# Side-chain substitutions in a minibinder against Rpo4

The most distinctive residue of this site was the methionine at the very start of the target chain, cradled between the binder's strands and the loop joining them. The target was DNA-directed RNA polymerase subunit Rpo4 from Candidatus Pacearchaeota, and its partner was a 77-residue minibinder. All structures and binding outcomes were computational predictions, not measured in any experiment.

Target sequence: MIIKESKPISMIEADSILEKKKESKEEKIKEVRRYIKKFVRIKKEDAVKIREELSKLDIIKLNDTHITKILDLVPMDAEDLRKIFANEAISLNQEEINKILNVTSKIKVKQ

Starting binder: NPNRKLSPREAEENYQAGLENQIFLQTAVNEKTGREYMRIVIPYKPGAKKAAEKLKKLLAEILEGEPIPVVVELVEQ

The predicted pose of the binder on its target:
Amino acid sequence: MIIKESKPISMIEADSILEKKKESKEEKIKEVRRYIKKFVRIKKEDAVKIREELSKLDIIKLNDTHITKILDLVPMDAEDLRKIFANEAISLNQEEINKILNVTSKIKVKQ
Amino acid sequence: NPNRKLSPREAEENYQAGLENQIFLQTAVNEKTGREYMRIVIPYKPGAKKAAEKLKKLLAEILEGEPIPVVVELVEQ
């Protein structure tokens, strides 16, 4: 097996894909969406906008996996943001943290 | 009930679960046939194996008959 491309997907993006499938498999889709929605904290519209904004920050340490986790977890302070990087050898400096939190502060969190 | 408010403890537990979960979508090639297919990679903890297997089965059934073959793979953490 050769992997040509691997991309992380946020829970809100996964839910959006399943939402479009409204055919004969409705009950199975509903059960999967129930699981996924436990982790969905933002609206679909916000997810698209915020992913774009985070990608433009020019933070080398911030990759697609981190951005996807930010969409799922929506950190509102430095402590929560650092948890996303906790298992990595790389840490964010204060300027990088502030840039990311400035973007996530625009998100209205569901719940 | 997805609409009930979470306690602080439940909210922290959900945050920790989200830190450990990451679904990946992969474009893969079968080396024997040269054909592309999609892989959905879902991590799980050893204690959640039963729930993960159920999720895999449901996704495989939902995706049966897609124009591009889709494989769901569970990865133990």
């Amino acid at each position: 097996m050769i992997i040509k491309e691997s991309k992380p997907i946020s829970m809100i993006e996964a839910d959006s894909i399943l939402e479009k499938k409204k055919e004969s498999k409705e009950e199975k889709i509903k059960e999967v969406r129930r699981y996924i929605k436990k982790f969905v904290r933002i609206k679909k519209e916000d997810a698209v906008k915020i992913r774009e904004e985070l990608s433009k920050l020019d933070i080398i340490k911030l990759n697609d996996t981190h951005i996807t986790k930010i969409l799922d977890l929506v950190p509102m302070d430095a402590e929560d943001l650092r948890k996303i990087f906790a298992n990595e050898a790389i840490s964010l400096n204060q300027e990088e943290i502030n840039k990311i939190l400035n973007v996530t502060s625009k998100i209205k969190v569901k719940q | 009930n997805p609409n009930r408010k979470l306690s602080p403890r439940e909210a922290e537990e959900n945050y920790q679960a989200g830190l450990e979960n990451q679904i990946f979508l992969q474009t893969a090639v079968n080396e024997k046939t040269g054909r592309e297919y999609m892989r959905i990679v879902i991590p799980y903890k050893p204690g959640a194996k039963k729930a993960a297997e159920k999720l895999k089965k449901l996704l495989a059934e939902i995706l049966e008959g897609e124009p591009i073959p889709v494989v769901v793979e569970l990865v133990e953490q």

The binder's first strand paired with the target's N-terminal strand. Its first helix lay against target L73, D80 and K83, while its second followed the target helix bearing K28, V32 and Y35. Each candidate carried one substitution and was compared with the baseline, the best design up to that point.

## The first helix beside the target's phenylalanine

G18R, in the binder's first helix, gave a candidate expected to be a far stronger binder than the start. Glycine had only grazed target F39, K69 and L73. Arginine packed against target F39, R41, D72 and L73 and hydrogen-bonded to the backbone of K38, F39 and Q111, while its own backbone bonded to target K69. A long aliphatic stem ending in hydrogen-bond donors probably suited this mixture of nonpolar surface and backbone carbonyls, despite the nearby positive charge of target R41. G18R was carried forward in the baseline.

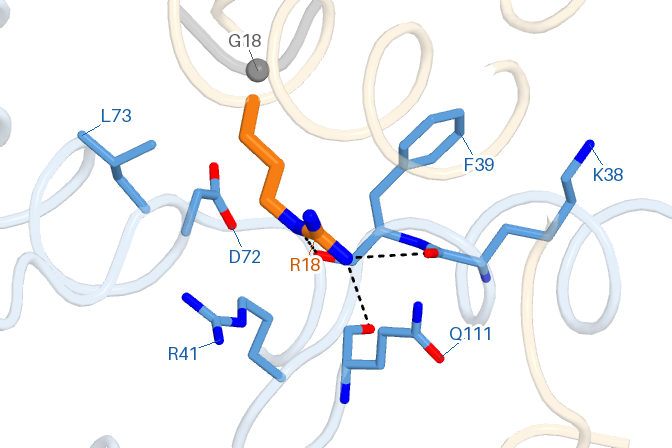
G18R with target K38, F39, R41, D72, L73 and Q111, showing the old side chain in gray, the new one in orange and target residues in blue. These views use one predicted model apiece and draw its polar contacts as dashes; some don't hold up in repeat predictions, and the text doesn't count them.

With N14I, one helical turn earlier, the design was expected to be a much weaker binder. Both side chains rested on target F39, but binder R18 lost its hydrogen bonds with target K38 and K69. The branched isoleucine may have disturbed the seating of its neighbor.

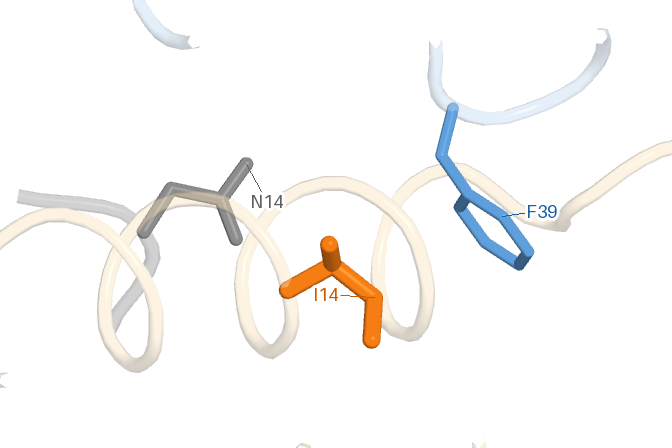
N14I beside target F39, with the old binder superimposed on the new pose.

## Tyrosines of the second strand and first helix

Y37G, in the second strand, was expected to make a far weaker binder. The tyrosine ring had lain against target M1, whereas glycine made no lasting contact. Removing the ring probably uncovered part of the methionine, and glycine's flexibility may also have loosened the strand.

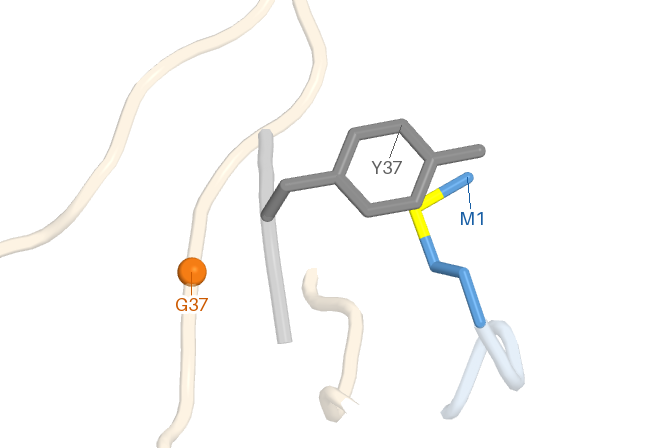
Y37G next to target M1.

Y15M, in the first helix, was also expected to give a much weaker binder. Tyrosine had packed against target L73 and D80 and hydrogen-bonded to D80 and K83. Methionine touched all these residues but formed neither bond, suggesting that this partly charged patch called for the hydroxyl as well as nonpolar bulk.

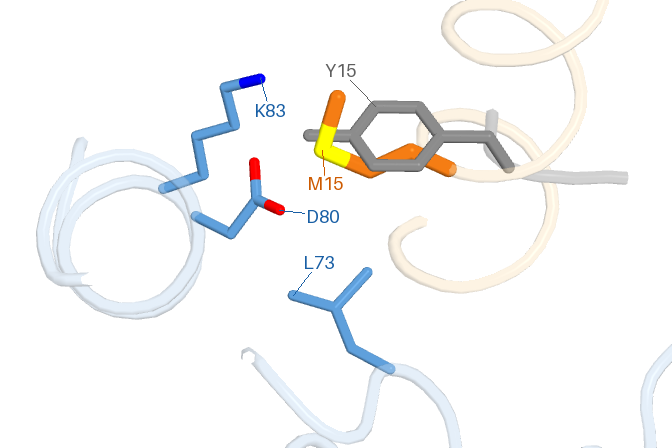
Y15M with target L73, D80 and K83.

## The paired strand

The T27Y candidate, altered in the first strand, was expected to be a far weaker binder. Backbone pairing with target K4 and E5 survived, as did packing against K4. However, binder E36 lost its salt bridge to that lysine, and binder A28 left target M1. The large ring may have disrupted an arrangement that the compact threonine allowed.

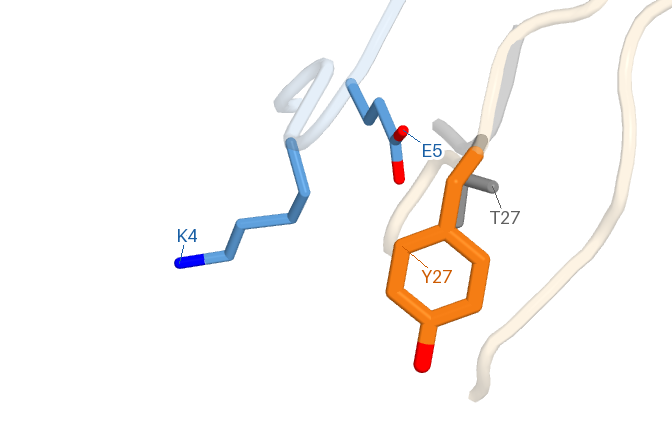
T27Y alongside target K4 and E5.

Next along the strand, A28I was predicted to yield a much weaker binder. Isoleucine kept alanine's contact with target M1 and reached I3 as well, but binder E31 and Y37 both stopped packing against the methionine. The small alanine probably left room for those neighbors to close around it.

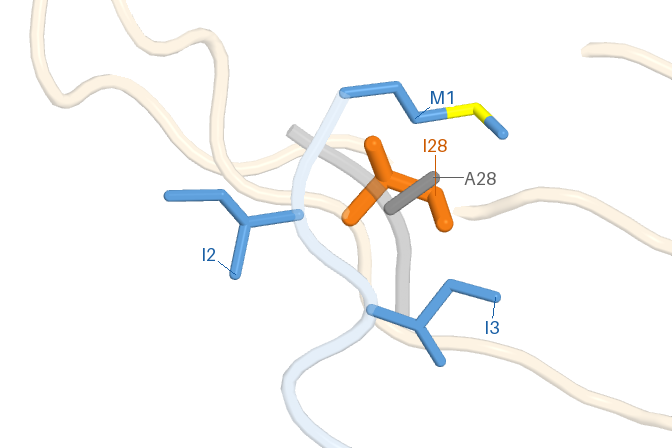
A28I with target M1, I2 and I3.

## The helical faces

L55I, in the second helix, was expected to produce a far weaker binder. Leucine had contacted target Y35 and I36, while its isomer contacted V32 and Y35. Since size and hydrophobicity were essentially unchanged, the likely cause was shape, with branching beside the backbone also being less comfortable in a helix.

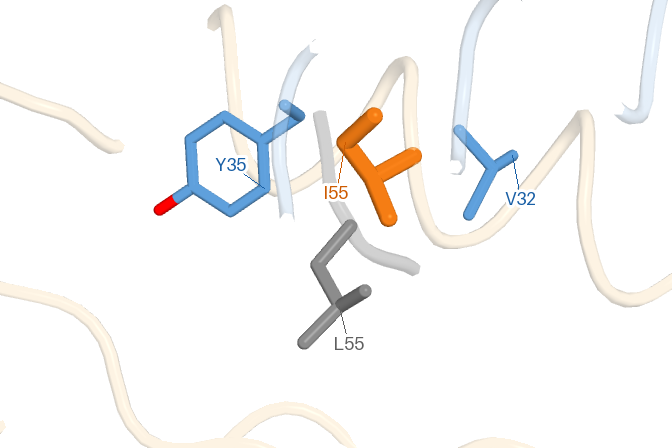
L55I near target V32 and Y35, with the old binder overlaid on the new pose.

Back in the first helix, R18S gave what was expected to be a weaker binder than the baseline. Serine retained the backbone hydrogen bond to target K69 and packing against L73, but gave up the bonds to the target backbone and the contacts with F39, R41 and D72. Like glycine, it seemed too short to span the site.

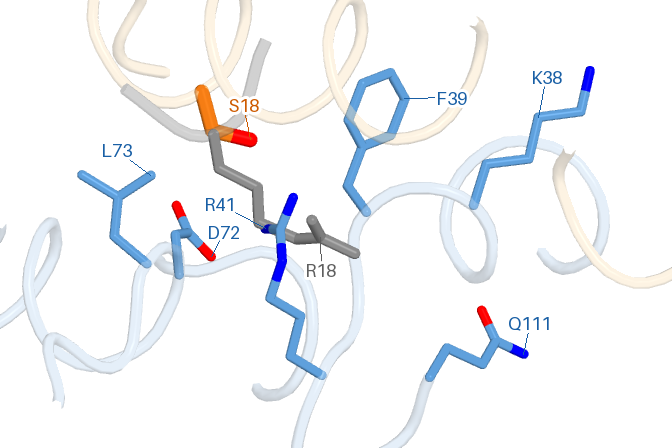
R18S among target K38, F39, R41, D72, L73 and Q111.

## Both ends of the paired strand

For Q22R, at the start of the first strand, the expectation was a much weaker binder. Glutamine had only brushed target P8, I9, T65, T68 and K69. Arginine settled against K69, and the backbones of binder R18 and N21 lost their hydrogen bonds to that lysine. Placing another positive charge beside it was plausibly unfavorable.

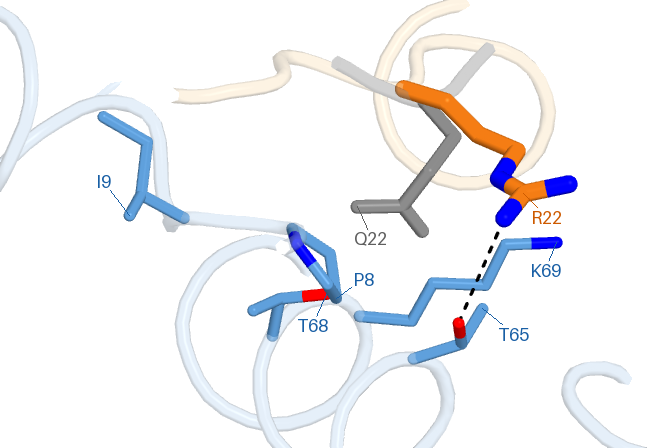
Q22R with target P8, I9, T65, T68 and K69.

E31V, in the loop following that strand, was expected to give a far weaker binder. Valine preserved the packing against target M1 and I2 but could not replace glutamate's hydrogen bond to the M1 backbone. No other contact changed, which pointed to a need for a hydrogen-bond acceptor at the target's N-terminus.

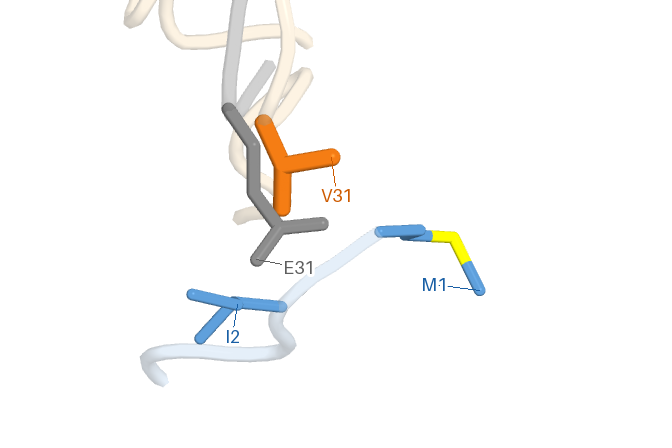
Binder substitution E31V beside target M1 and I2.

## Packing surfaces of the helices and strand

The candidate bearing L55F in the second helix was expected to be a much weaker binder. Phenylalanine kept leucine's contacts with target Y35 and I36 and added V32, but binder A51 lost its backbone hydrogen bond to Y35, and binder K54 no longer lay against that ring. The extra bulk may have gained surface at its neighbors' expense.

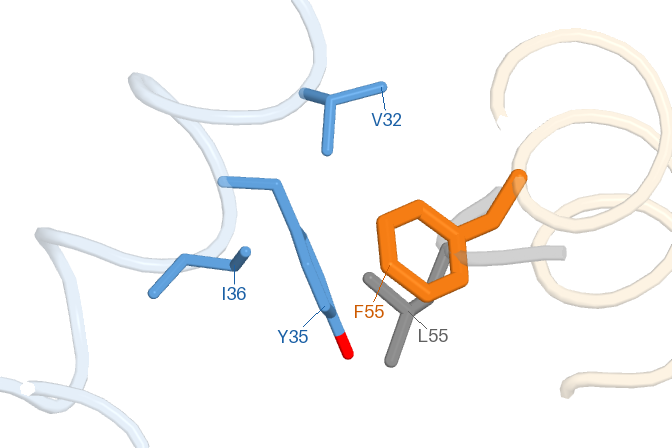
L55F with target V32, Y35 and I36, the old binder superimposed on the new pose.

In the paired strand, V29S was predicted to make a far weaker binder. The backbone still bonded to target I2, but valine's packing against target K4 disappeared. Serine offered little to the lysine's aliphatic stem, and its lower preference for strands may have added to the cost.

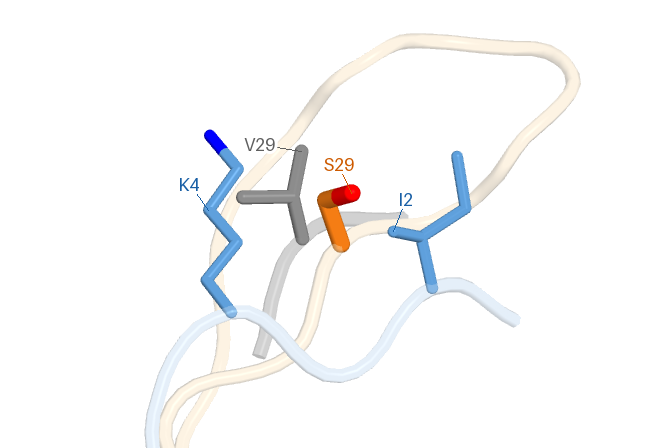
V29S alongside target I2 and K4.

N14Y, in the first helix, was expected to result in a much weaker binder. Tyrosine lay against target F39 as asparagine had, and no contact was lost, so the contacts did not explain the outcome. Together with N14I, it suggested a preference for a small polar residue here.

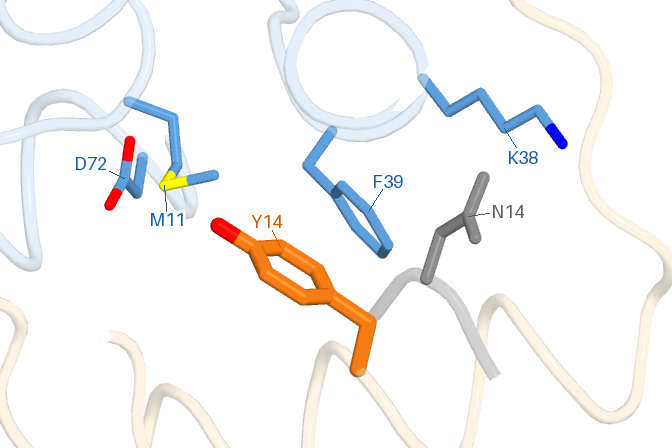
N14Y near target M11, K38, F39 and D72.

## The sheet and the binder's N-terminal loop

With R39V in the second strand, a far weaker binder was expected. Arginine had packed against target M1 and I3, while valine held no steady contact. The pose shifted, and binder Y15 lost its hydrogen bonds to the side chains of target D80 and K83. The arginine's reach may have helped set the orientation of the whole binder.

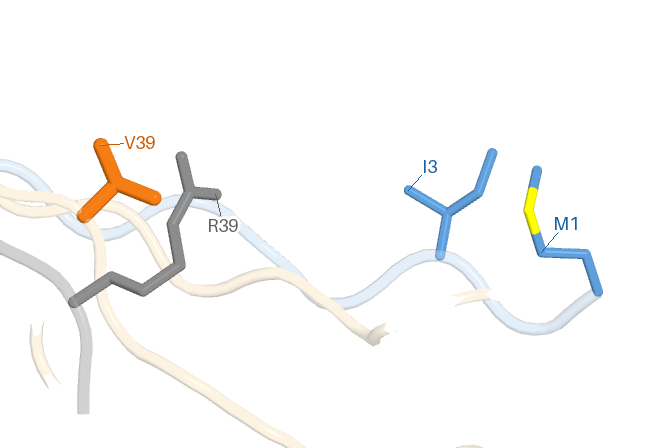
R39V with target M1 and I3.

R4S, in the binder's N-terminal loop, was likewise expected to give a much weaker binder. Neither residue touched the target consistently. Binder R18 and N21 lost backbone bonds to target K69, and binder L55 left target I36, but no local contact accounted for these changes.

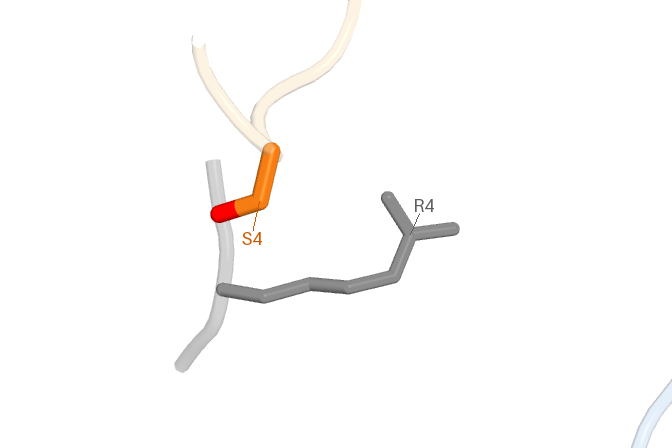
R4S with the old binder overlaid on the new pose and no target residue close enough to draw.

The V29W candidate was expected to be a far weaker binder. Tryptophan maintained the strand pairing and the contact with target K4 and added packing against I2, while binder E31 stopped packing against target M1. As serine had also fared poorly, valine's intermediate size and strand-favoring branch seemed the better fit.

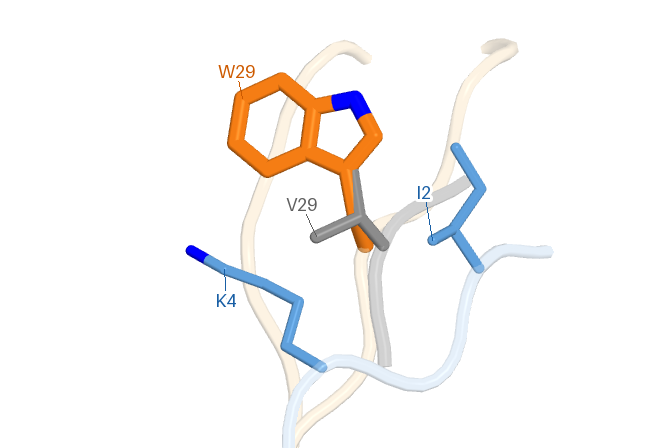
V29W beside target I2 and K4.

## The second helix

L55Y was expected to make a weaker binder. Tyrosine exchanged leucine's contact with target I36 for V32 and stayed against Y35, but binder A51, K54 and L58 all lost contacts with that target ring. Each replacement for leucine had rearranged the local packing, suggesting a close requirement for shape. The contacts did not show why tyrosine cost less than isoleucine or phenylalanine.

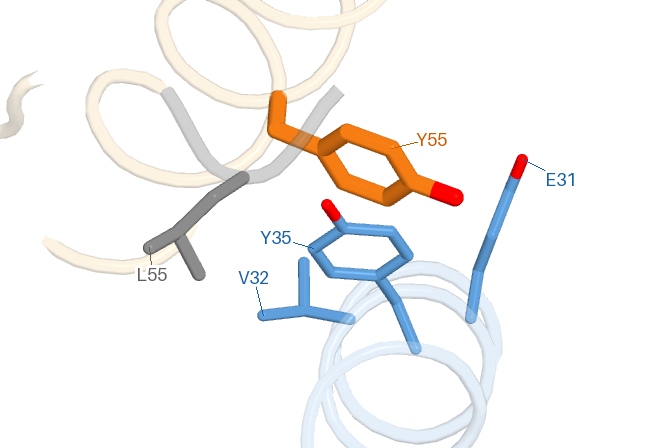
L55Y near target E31, V32 and Y35, with the old binder superimposed on the new pose.

At the adjacent position, K54Y also gave a candidate expected to be a weaker binder. Lysine had lain along target Y35, whereas tyrosine packed against target E31 and hydrogen-bonded to it. Binder A51 also lost its backbone bond to Y35, so the new polar contact apparently did not repay the loosened hold on that ring.

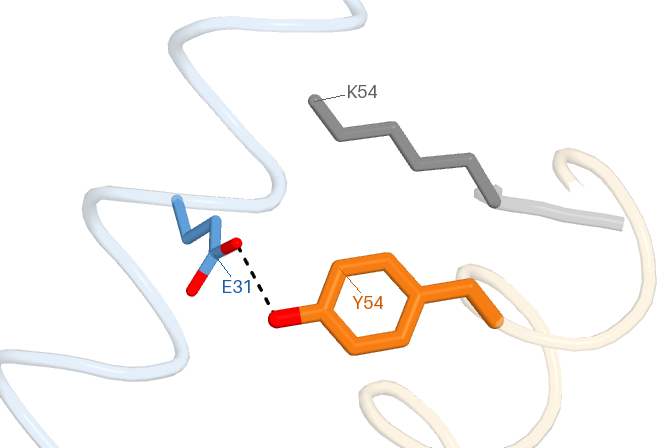
K54Y beside target E31, with the old binder overlaid on the new pose.

## The loop between the first helix and first strand

With N21M in this connecting loop, the design was expected to be a stronger binder. Asparagine had contributed only a backbone hydrogen bond to target K69. Methionine kept it and packed against target M11 and F39, although binder L19 lost its own backbone bond to K69. A flexible nonpolar side chain probably suited this hydrophobic patch, and the candidate became the baseline.

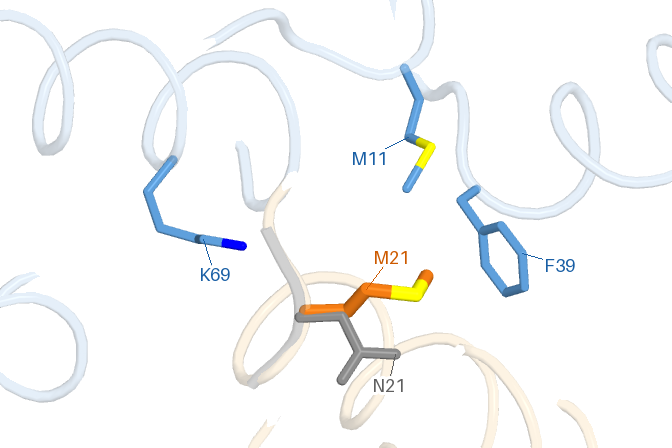
N21M with target M11, F39 and K69.

## The whole interface

The best design combined G18R and N21M. It was expected to be a far stronger binder than the start, and its interface was modeled with confidence.

Final binder: NPNRKLSPREAEENYQARLEMQIFLQTAVNEKTGREYMRIVIPYKPGAKKAAEKLKKLLAEILEGEPIPVVVELVEQ

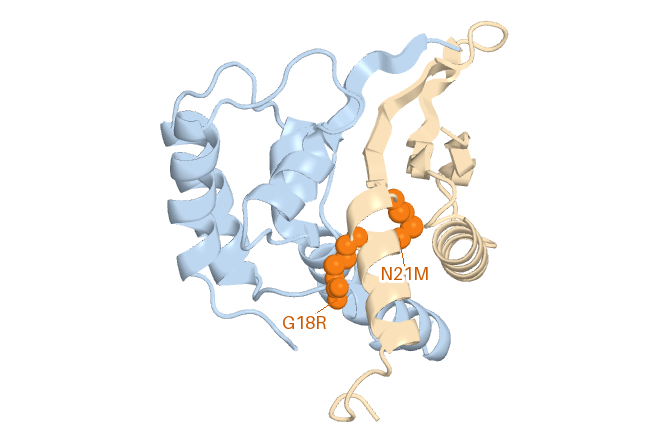
The final complex, with the target in pale blue, the binder in pale orange and the side chains changed by G18R and N21M as orange spheres.

The predictions favored a binder that paired with the target's N-terminal strand and covered the surface around target F39. That surface was best served by a long hydrogen-bond donor, arginine, at binder position 18, a flexible hydrophobic methionine at 21 and a small polar asparagine at 14. Nearby, tyrosine at 15 supplied both packing and hydrogen bonds to target D80 and K83.

Along the paired strand, the models preferred compact side chains at binder T27, A28 and V29. Around target M1, they favored an acceptor at binder E31, a ring at Y37 and a long side chain at R39. Against target Y35, they preferred binder K54 and L55, with L58 and I62 continuing the hydrophobic face.

The predictions argued against extra bulk on the paired strand, aromatic rings at binder positions 54 and 55, arginine at 22, and the loss of the polar groups at 15 and 31. They also favored keeping binder R4, for reasons the contacts left unclear. Added contact was generally disfavored when it displaced neighboring residues from target M1 or Y35.